User: The target is the competence transcription factor ComK from Bacillota. Its surface mixes aromatic rings with polar and charged groups, so how can a minibinder cover the greasy parts without stranding the polar ones?
Target: MVKEDERMYHACLSTHNYLNEMCLMNGFSLKGRQEAFIYQMKTKKFIPVVVNISKQEVYFPTKSKKAHDCIWINYANIQNVMYYHSYCRISFKDGTFLDCDHPKRIRNSMHLIFRFLNKNTPF
Starting binder: QAFFFPNLGAGRFLRGSPEEWQEVLNRAAIQVQLYLYEKEEEEEEKTEEEKEELKEFKKELIEFLRKVRAYIKKNRNHEELLEKIDELIRMVEQ

Predicted starting complex, target first:
Amino acid sequence: MVKEDERMYHACLSTHNYLNEMCLMNGFSLKGRQEAFIYQMKTKKFIPVVVNISKQEVYFPTKSKKAHDCIWINYANIQNVMYYHSYCRISFKDGTFLDCDHPKRIRNSMHLIFRFLNKNTPF
Amino acid sequence: QAFFFPNLGAGRFLRGSPEEWQEVLNRAAIQVQLYLYEKEEEEEEKTEEEKEELKEFKKELIEFLRKVRAYIKKNRNHEELLEKIDELIRMVEQ
Repeated sequence: MVKEDERMYHACLSTHNYLNEMCLMNGFSLKGRQEAFIYQMKTKKFIPVVVNISKQEVYFPTKSKKAHDCIWINYANIQNVMYYHSYCRISFKDGTFLDCDHPKRIRNSMHLIFRFLNKNTPF
Repeated sequence: QAFFFPNLGAGRFLRGSPEEWQEVLNRAAIQVQLYLYEKEEEEEEKTEEEKEELKEFKKELIEFLRKVRAYIKKNRNHEELLEKIDELIRMVEQ
């Protein structure tokens, strides 16, 4: 196993295995977290994976998880999102960025995660 | 679950420092930009369901910002944070 910066790199594990291991380190399975999210938020697609609520570590996909080029984004790593007419730019805390050509999909995921965190994080 | 304290406020999560509250507000600002982007879409292109979801999003944002504002106001040393919160509320309410 090669140890890398876990926020941006999955070279040693499949995405599924990585997300499941992150969930297990926080006391839950990936399947259990997804089922709870579906139950609580009534969502039907692009299900975020909640890893750690207090740290706002929630992963969400840029497109269908079956797509070859799907990228899973850690909500906690986002510094800013700029929306343009046909795409959005997601800027991360390490200075990198990702351009997504489905801004409404990203918008919906960001809103969904915000709602989830507000319901599940007391002040 | 260890971070949920049903009888105690959010300050128990080590969110008392200006840096921690700045991070909370930075994340809220991202959500405000999302709201403004969706609001600026033409009304003809939105379904009634989408219009209702946007209204609820607005409500949730304002409620969140007001809760954070009330908490920070108890700590009178956070005037810059209060100004940022008021700016975000104005952006949503416009």

Expert: It has to match both shape and chemistry, and the starting binder has no reliably predicted placement. All structures and binding outcomes here are computed, not measured.

User: Binder Lys67, in helix 3, has no dependable contacts yet. What happens to binding with Lys67Arg?

Expert: Binding probably stays level. Arginine keeps the positive charge, and the placement remains uncertain. The start stays the running best.

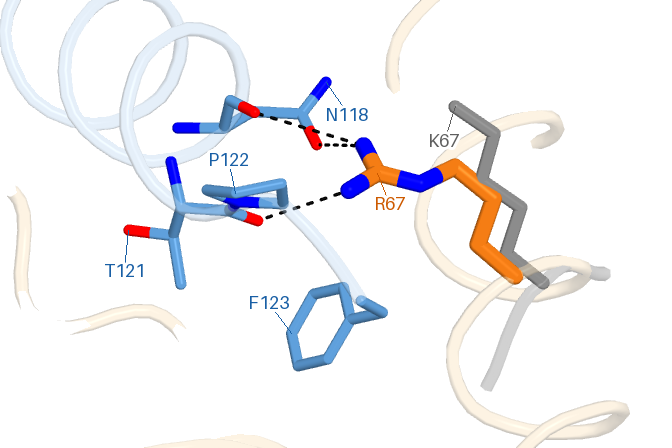
Lys67Arg near target Asn118 and Phe123, with the old side chain gray, the new one orange and target residues blue. Only one of the repeated predictions is pictured each time, with dashes for its possible hydrogen bonds; the text counts only contacts that most of the models share.

User: Binder Tyr71, in the same helix, also lacks reliable contacts. How does Tyr71Phe affect recognition?

Expert: Predicted recognition looks essentially the same. Removing the hydroxyl leaves the placement unresolved, so the edit is set aside.

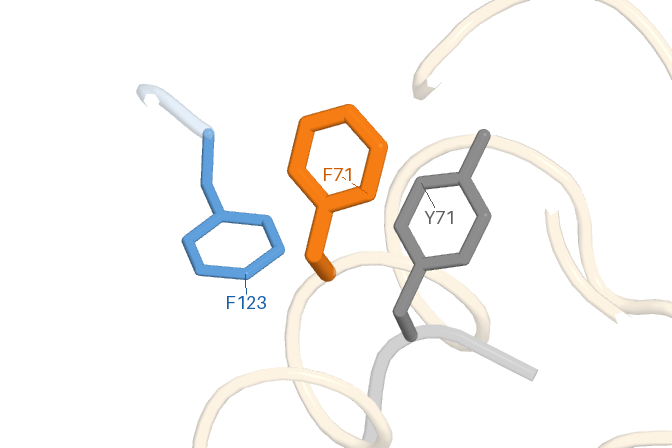
Tyr71Phe with target Phe123.

User: Binder Phe64, also in helix 3, has no known partner. Would dropping Phe64Tyr from the panel mean missing a better binder?

Expert: Yes, keep it; predicted binding is far better. The binder now settles into place, with Tyr64 against target Phe114, Asn118 and Phe123. A ring with a polar tip plausibly suits this mixed patch. This becomes the running best.

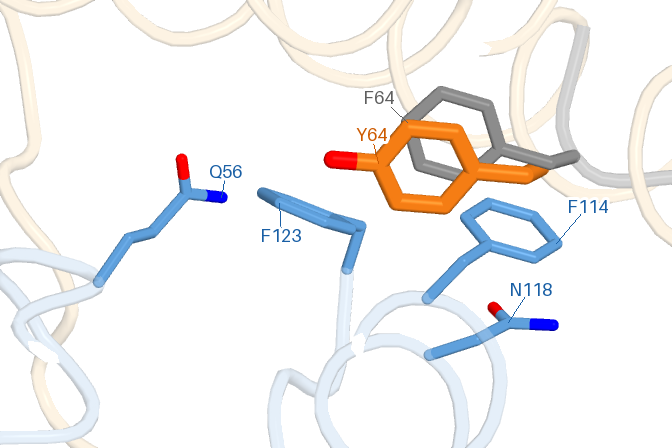
Phe64Tyr with target Gln56, Phe114, Asn118 and Phe123.

User: In that design, binder Leu61 in helix 3 rests on target Phe114. Should we expect improvement from Leu61Trp?

Expert: No, expect a steep decline. The model can no longer place the binder reliably, perhaps because the indole is too bulky here.

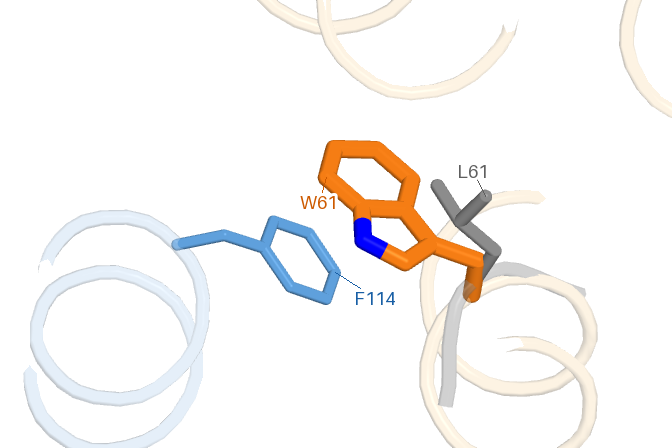
Leu61Trp laid onto the earlier design's pose, beside target Phe114.

User: Binder Glu50, early in helix 3, forms a salt bridge with target Lys104. Would Glu50Arg compromise the hold?

Expert: Yes, the predicted hold is far weaker. Arg50 sits near target Arg107, so repulsion likely replaces attraction. Other contacts vanish too, including the hydrogen bond from binder Glu38 to target His111.

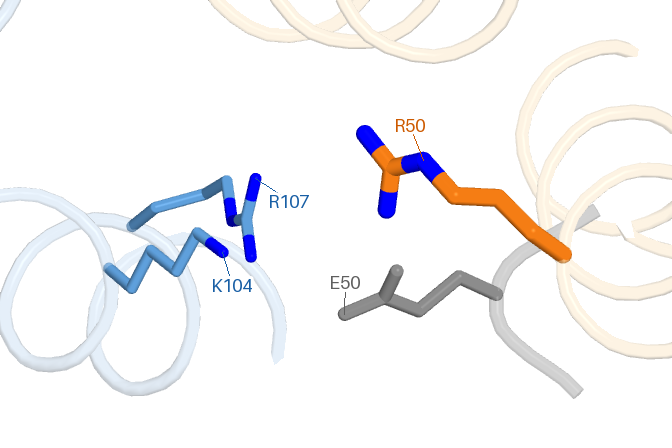
Glu50Arg with target Lys104 and Arg107.

User: Binder Glu60, in helix 3, lies against target Phe114 and Arg115. Is binding worse or better with Glu60Ser?

Expert: Much worse, by prediction, and the placement becomes uncertain. Serine is probably too short to supply the packing that glutamate's carbon chain provides.

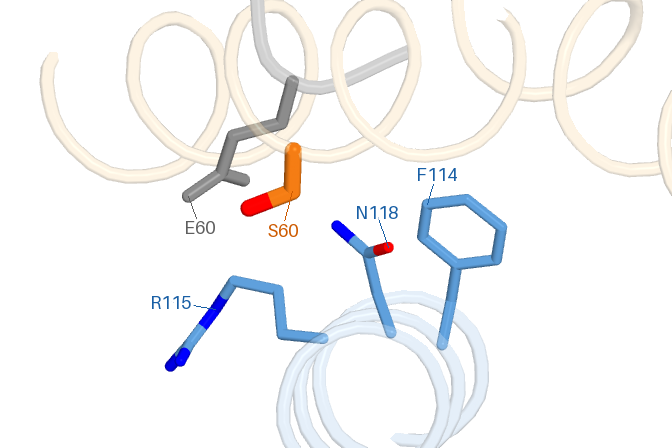
Glu60Ser with target Phe114, Arg115 and Asn118.

User: What happens to binding if that same glutamate, against Phe114 and Arg115, undergoes Glu60Leu?

Expert: Binding probably improves. Leu60 touches both residues, and the binder shifts so that its Phe13 meets target Pro122 and its Lys67 hydrogen-bonds to the backbone of target Asn118. Taken with serine, this suggests that nonpolar bulk matters here more than charge. The running best now carries Phe64Tyr and Glu60Leu.

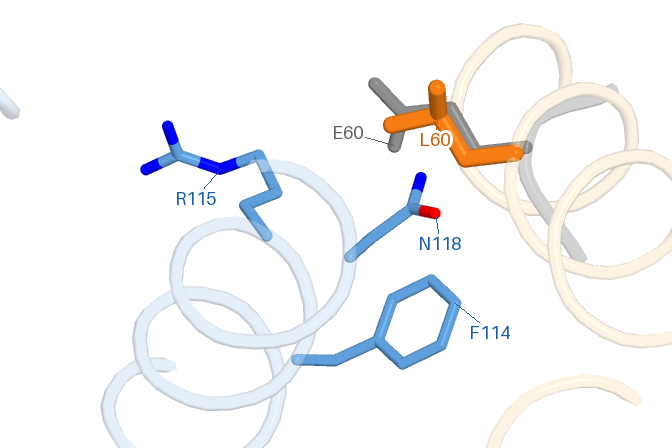
Glu60Leu with target Phe114, Arg115 and Asn118.

User: Binder Leu61 still leans on target Phe114. Could you help me understand the effect of Leu61Phe on recognition?

Expert: Predicted recognition suffers badly, and no dependable arrangement emerges. Both aromatic replacements fare poorly, suggesting that the space fits leucine but not a rigid ring.

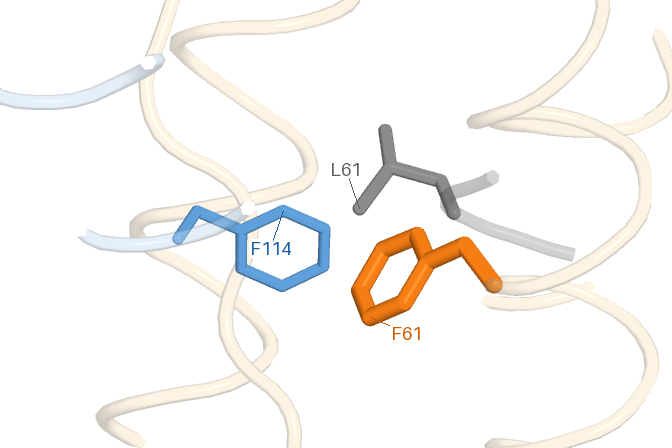
Leu61Phe with target Phe114.

User: Binder Val24, in helix 2, only grazes target Gln56. I'm tempted to skip Val24Met. Would I miss a better binder?

Expert: No, drop it; predicted binding declines. Met24 reaches target Phe123, but the binder moves, losing the Phe13 contact with target Pro122, the Ile30 contact with target Asn80, and a hydrogen bond from Tyr64 to target Gln56. The longer side chain seems to cost more than it adds.

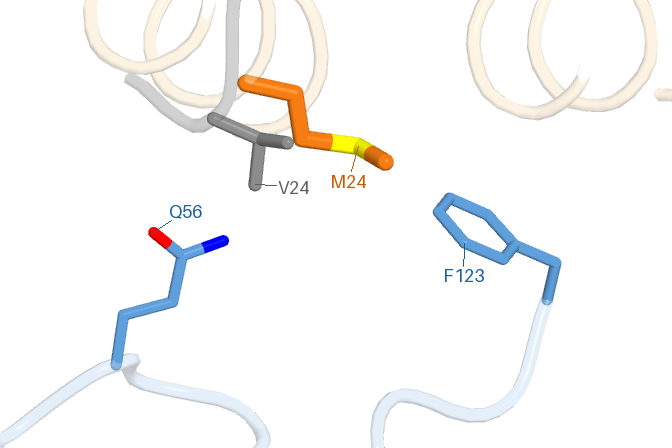
Val24Met with target Gln56 and Phe123.

User: Binder Glu38, in helix 2, sits against target Arg107 and His111, with a salt bridge to the first and a hydrogen bond to the second. If we introduced Glu38Trp, should the binder improve?

Expert: No, expect a large decline. Trp38 touches both residues but makes neither polar bond. The binder shifts, gaining some contacts and losing others, including the salt bridge from its Glu50 to target Lys104. Packing apparently cannot replace the carboxylate.

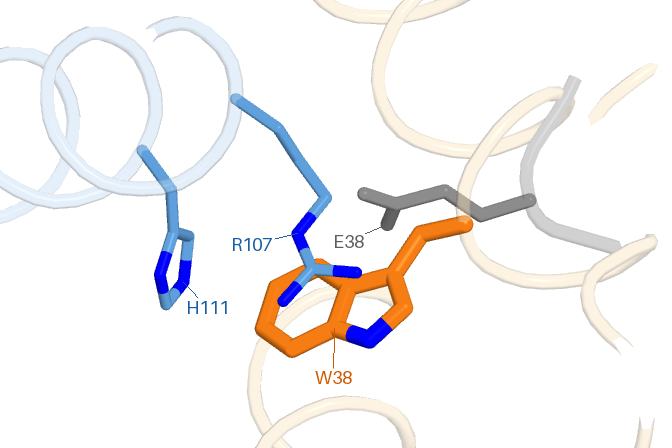
Glu38Trp with target Arg107 and His111.

User: Binder Arg27, in helix 2, lies along target Gln56, Tyr75 and Ala76, near the like charge of Lys93. It hydrogen-bonds to Gln56 and the Ala76 backbone. Would Arg27Asn loosen the hold?

Expert: Yes, the hold probably weakens. The binder shifts, and Asn27 keeps the Gln56 bond and Tyr75 contact but loses Ala76. Arginine's reach seems worth more than relief from the nearby charge.

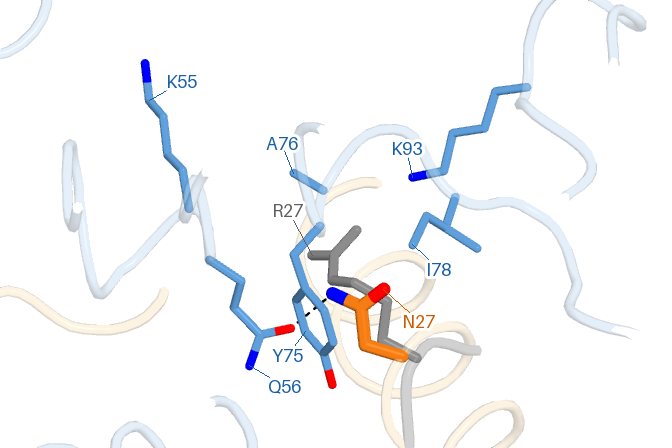
Arg27Asn with target Gln56, Tyr75, Ala76 and Lys93.

User: Binder Lys67 now touches target Phe123 and hydrogen-bonds to the side chain and backbone of target Asn118. In this setting, is binding worse or better with Lys67Arg?

Expert: Neither; predicted binding is about unchanged. Arg67 keeps the Phe123 contact and Asn118 side-chain bond, while its backbone partner becomes Phe123. As the binder shifts, gains elsewhere seem to offset the loss of its Arg27 and Tyr64 bonds to target Gln56. Lysine stays.

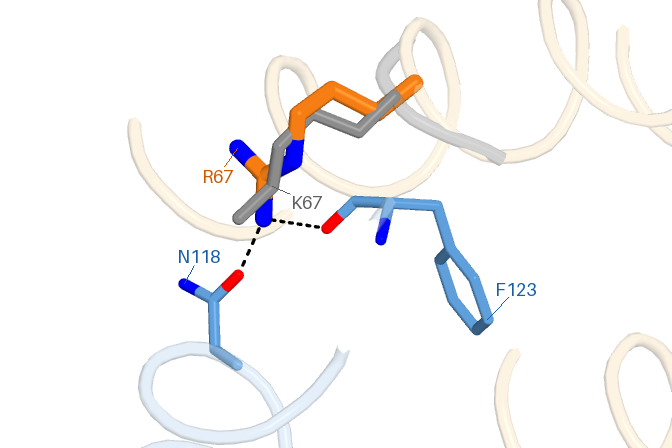
Lys67Arg with target Asn118 and Phe123.

User: Binder Phe13, in helix 1, rests on target Pro122 and Phe123. What happens to binding with Phe13Trp?

Expert: It probably stays level. Trp13 keeps both contacts and adds target Ile53 and Ser54, so the contacts alone don't explain the lack of gain. The running best is unchanged.

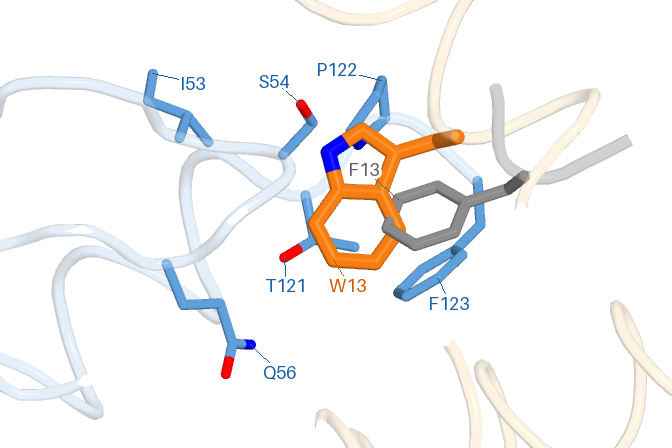
Phe13Trp with target Ile53, Ser54, Pro122 and Phe123.

User: Returning to binder Glu38 and its bonds to target Arg107 and His111, how does Glu38Val affect recognition?

Expert: Recognition is predicted to suffer greatly, and the binder's position becomes uncertain. Short, nonpolar valine can make neither bond, which likely removes an anchor.

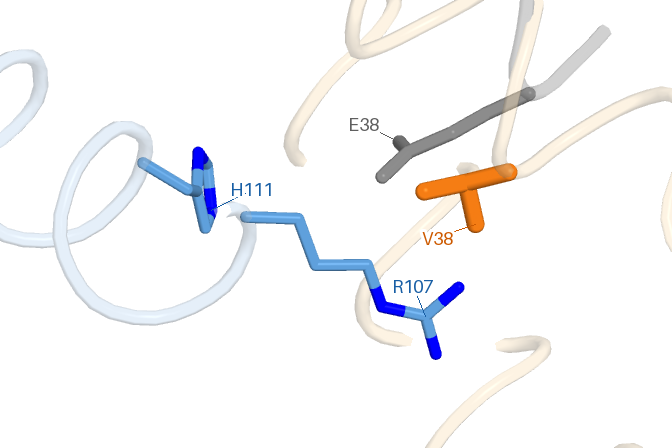
Glu38Val with target Arg107 and His111.

User: Binder Glu23, in helix 2, forms a salt bridge with target Lys93. Would leaving out Glu23Asp mean missing a better binder?

Expert: No, it is predicted to bind about the same. Asp23 keeps the bridge, though the binder shifts and its Phe13 leaves target Pro122. The flexible lysine can probably accommodate either acid. Glutamate stays.

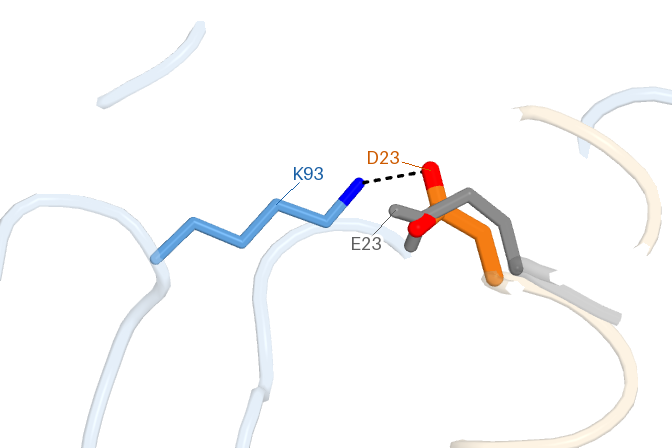
Glu23Asp with target Lys93.

User: And at binder Glu38, paired with target Arg107 and His111, should we expect improvement from Glu38Asp?

Expert: No, expect a sharp decline. Asp38 keeps the Arg107 bridge but loses His111. The binder moves and sheds other contacts, including its Glu50 bridge to target Lys104. Together with tryptophan and valine, this suggests that the position needs both charge and reach.

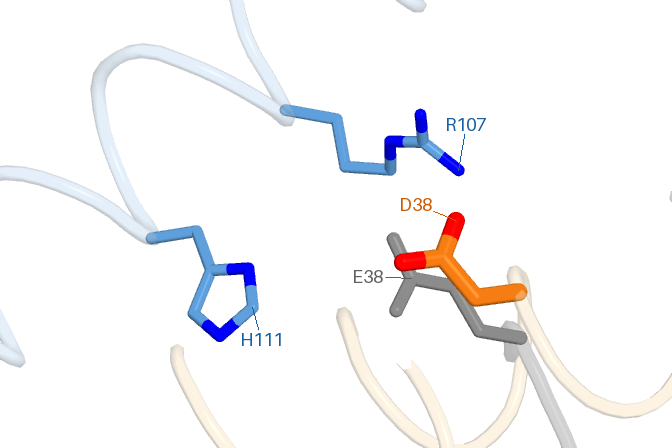
Glu38Asp with target Arg107 and His111.

User: Binder Arg27 still bonds to target Gln56 and the Ala76 backbone while touching Tyr75. Would Arg27Phe compromise the hold?

Expert: Yes, severely, according to the prediction. Phe27 touches target Gln56, Tyr75, Phe114 and Leu117 but makes no hydrogen bonds. The binder shifts, and its Ile30 leaves target Gln79 and Asn80. As with asparagine, the likely loss is a long hydrogen-bond donor.

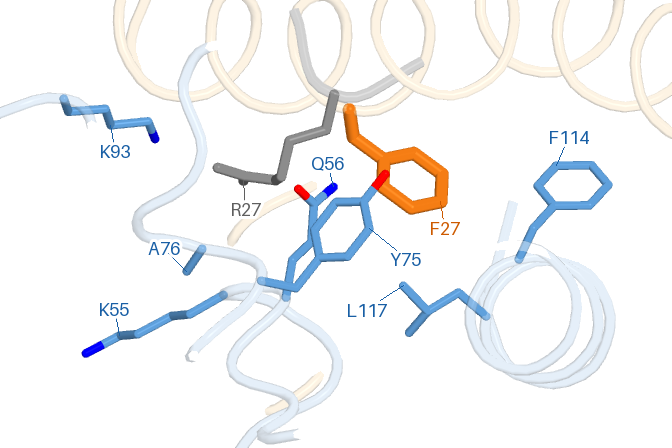
Arg27Phe with target Gln56, Tyr75, Ala76, Phe114 and Leu117.

User: Which design comes out best, and what does this target want?

Expert: The best carries Phe64Tyr and Glu60Leu. It has a confidently modelled interface and is predicted to bind far better than the start.
Final binder: QAFFFPNLGAGRFLRGSPEEWQEVLNRAAIQVQLYLYEKEEEEEEKTEEEKEELKEFKKLLIEYLRKVRAYIKKNRNHEELLEKIDELIRMVEQ

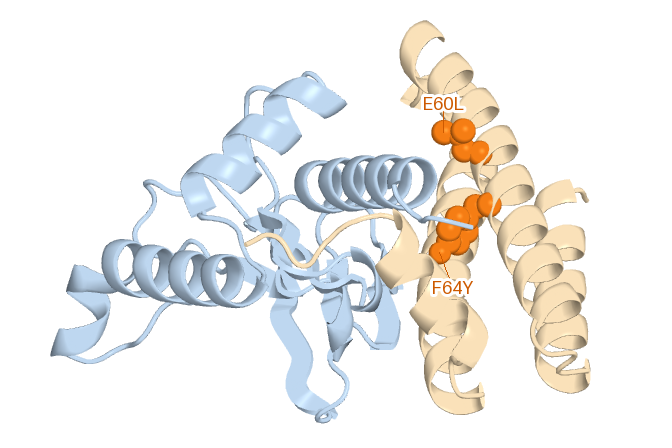
The final complex, with the target pale blue, the binder pale orange and side chains that differ from the start as orange spheres.

The predictions favor covering target Phe114 and Phe123 with binder helix 3. That means leucine at 60 and 61, and tyrosine at 64, which also hydrogen-bonds to target Gln56 in the final model. Binder Phe57, Val68 and Tyr71 extend this packing, while Ile30, Leu34 and Tyr37 cover the target's strand, though their individual contributions are not established.

Around that core, they favor glutamate at binder 38 for target Arg107 and His111, an acid at 50 for Lys104, and arginine at 27 for Gln56 and the Ala76 backbone. There is latitude for either acid at 23, lysine or arginine at 67, and phenylalanine or tryptophan at 13. They disfavor rings at 61, serine at 60, methionine at 24, positive charge at 50, and shorter or nonpolar side chains at 27 and 38.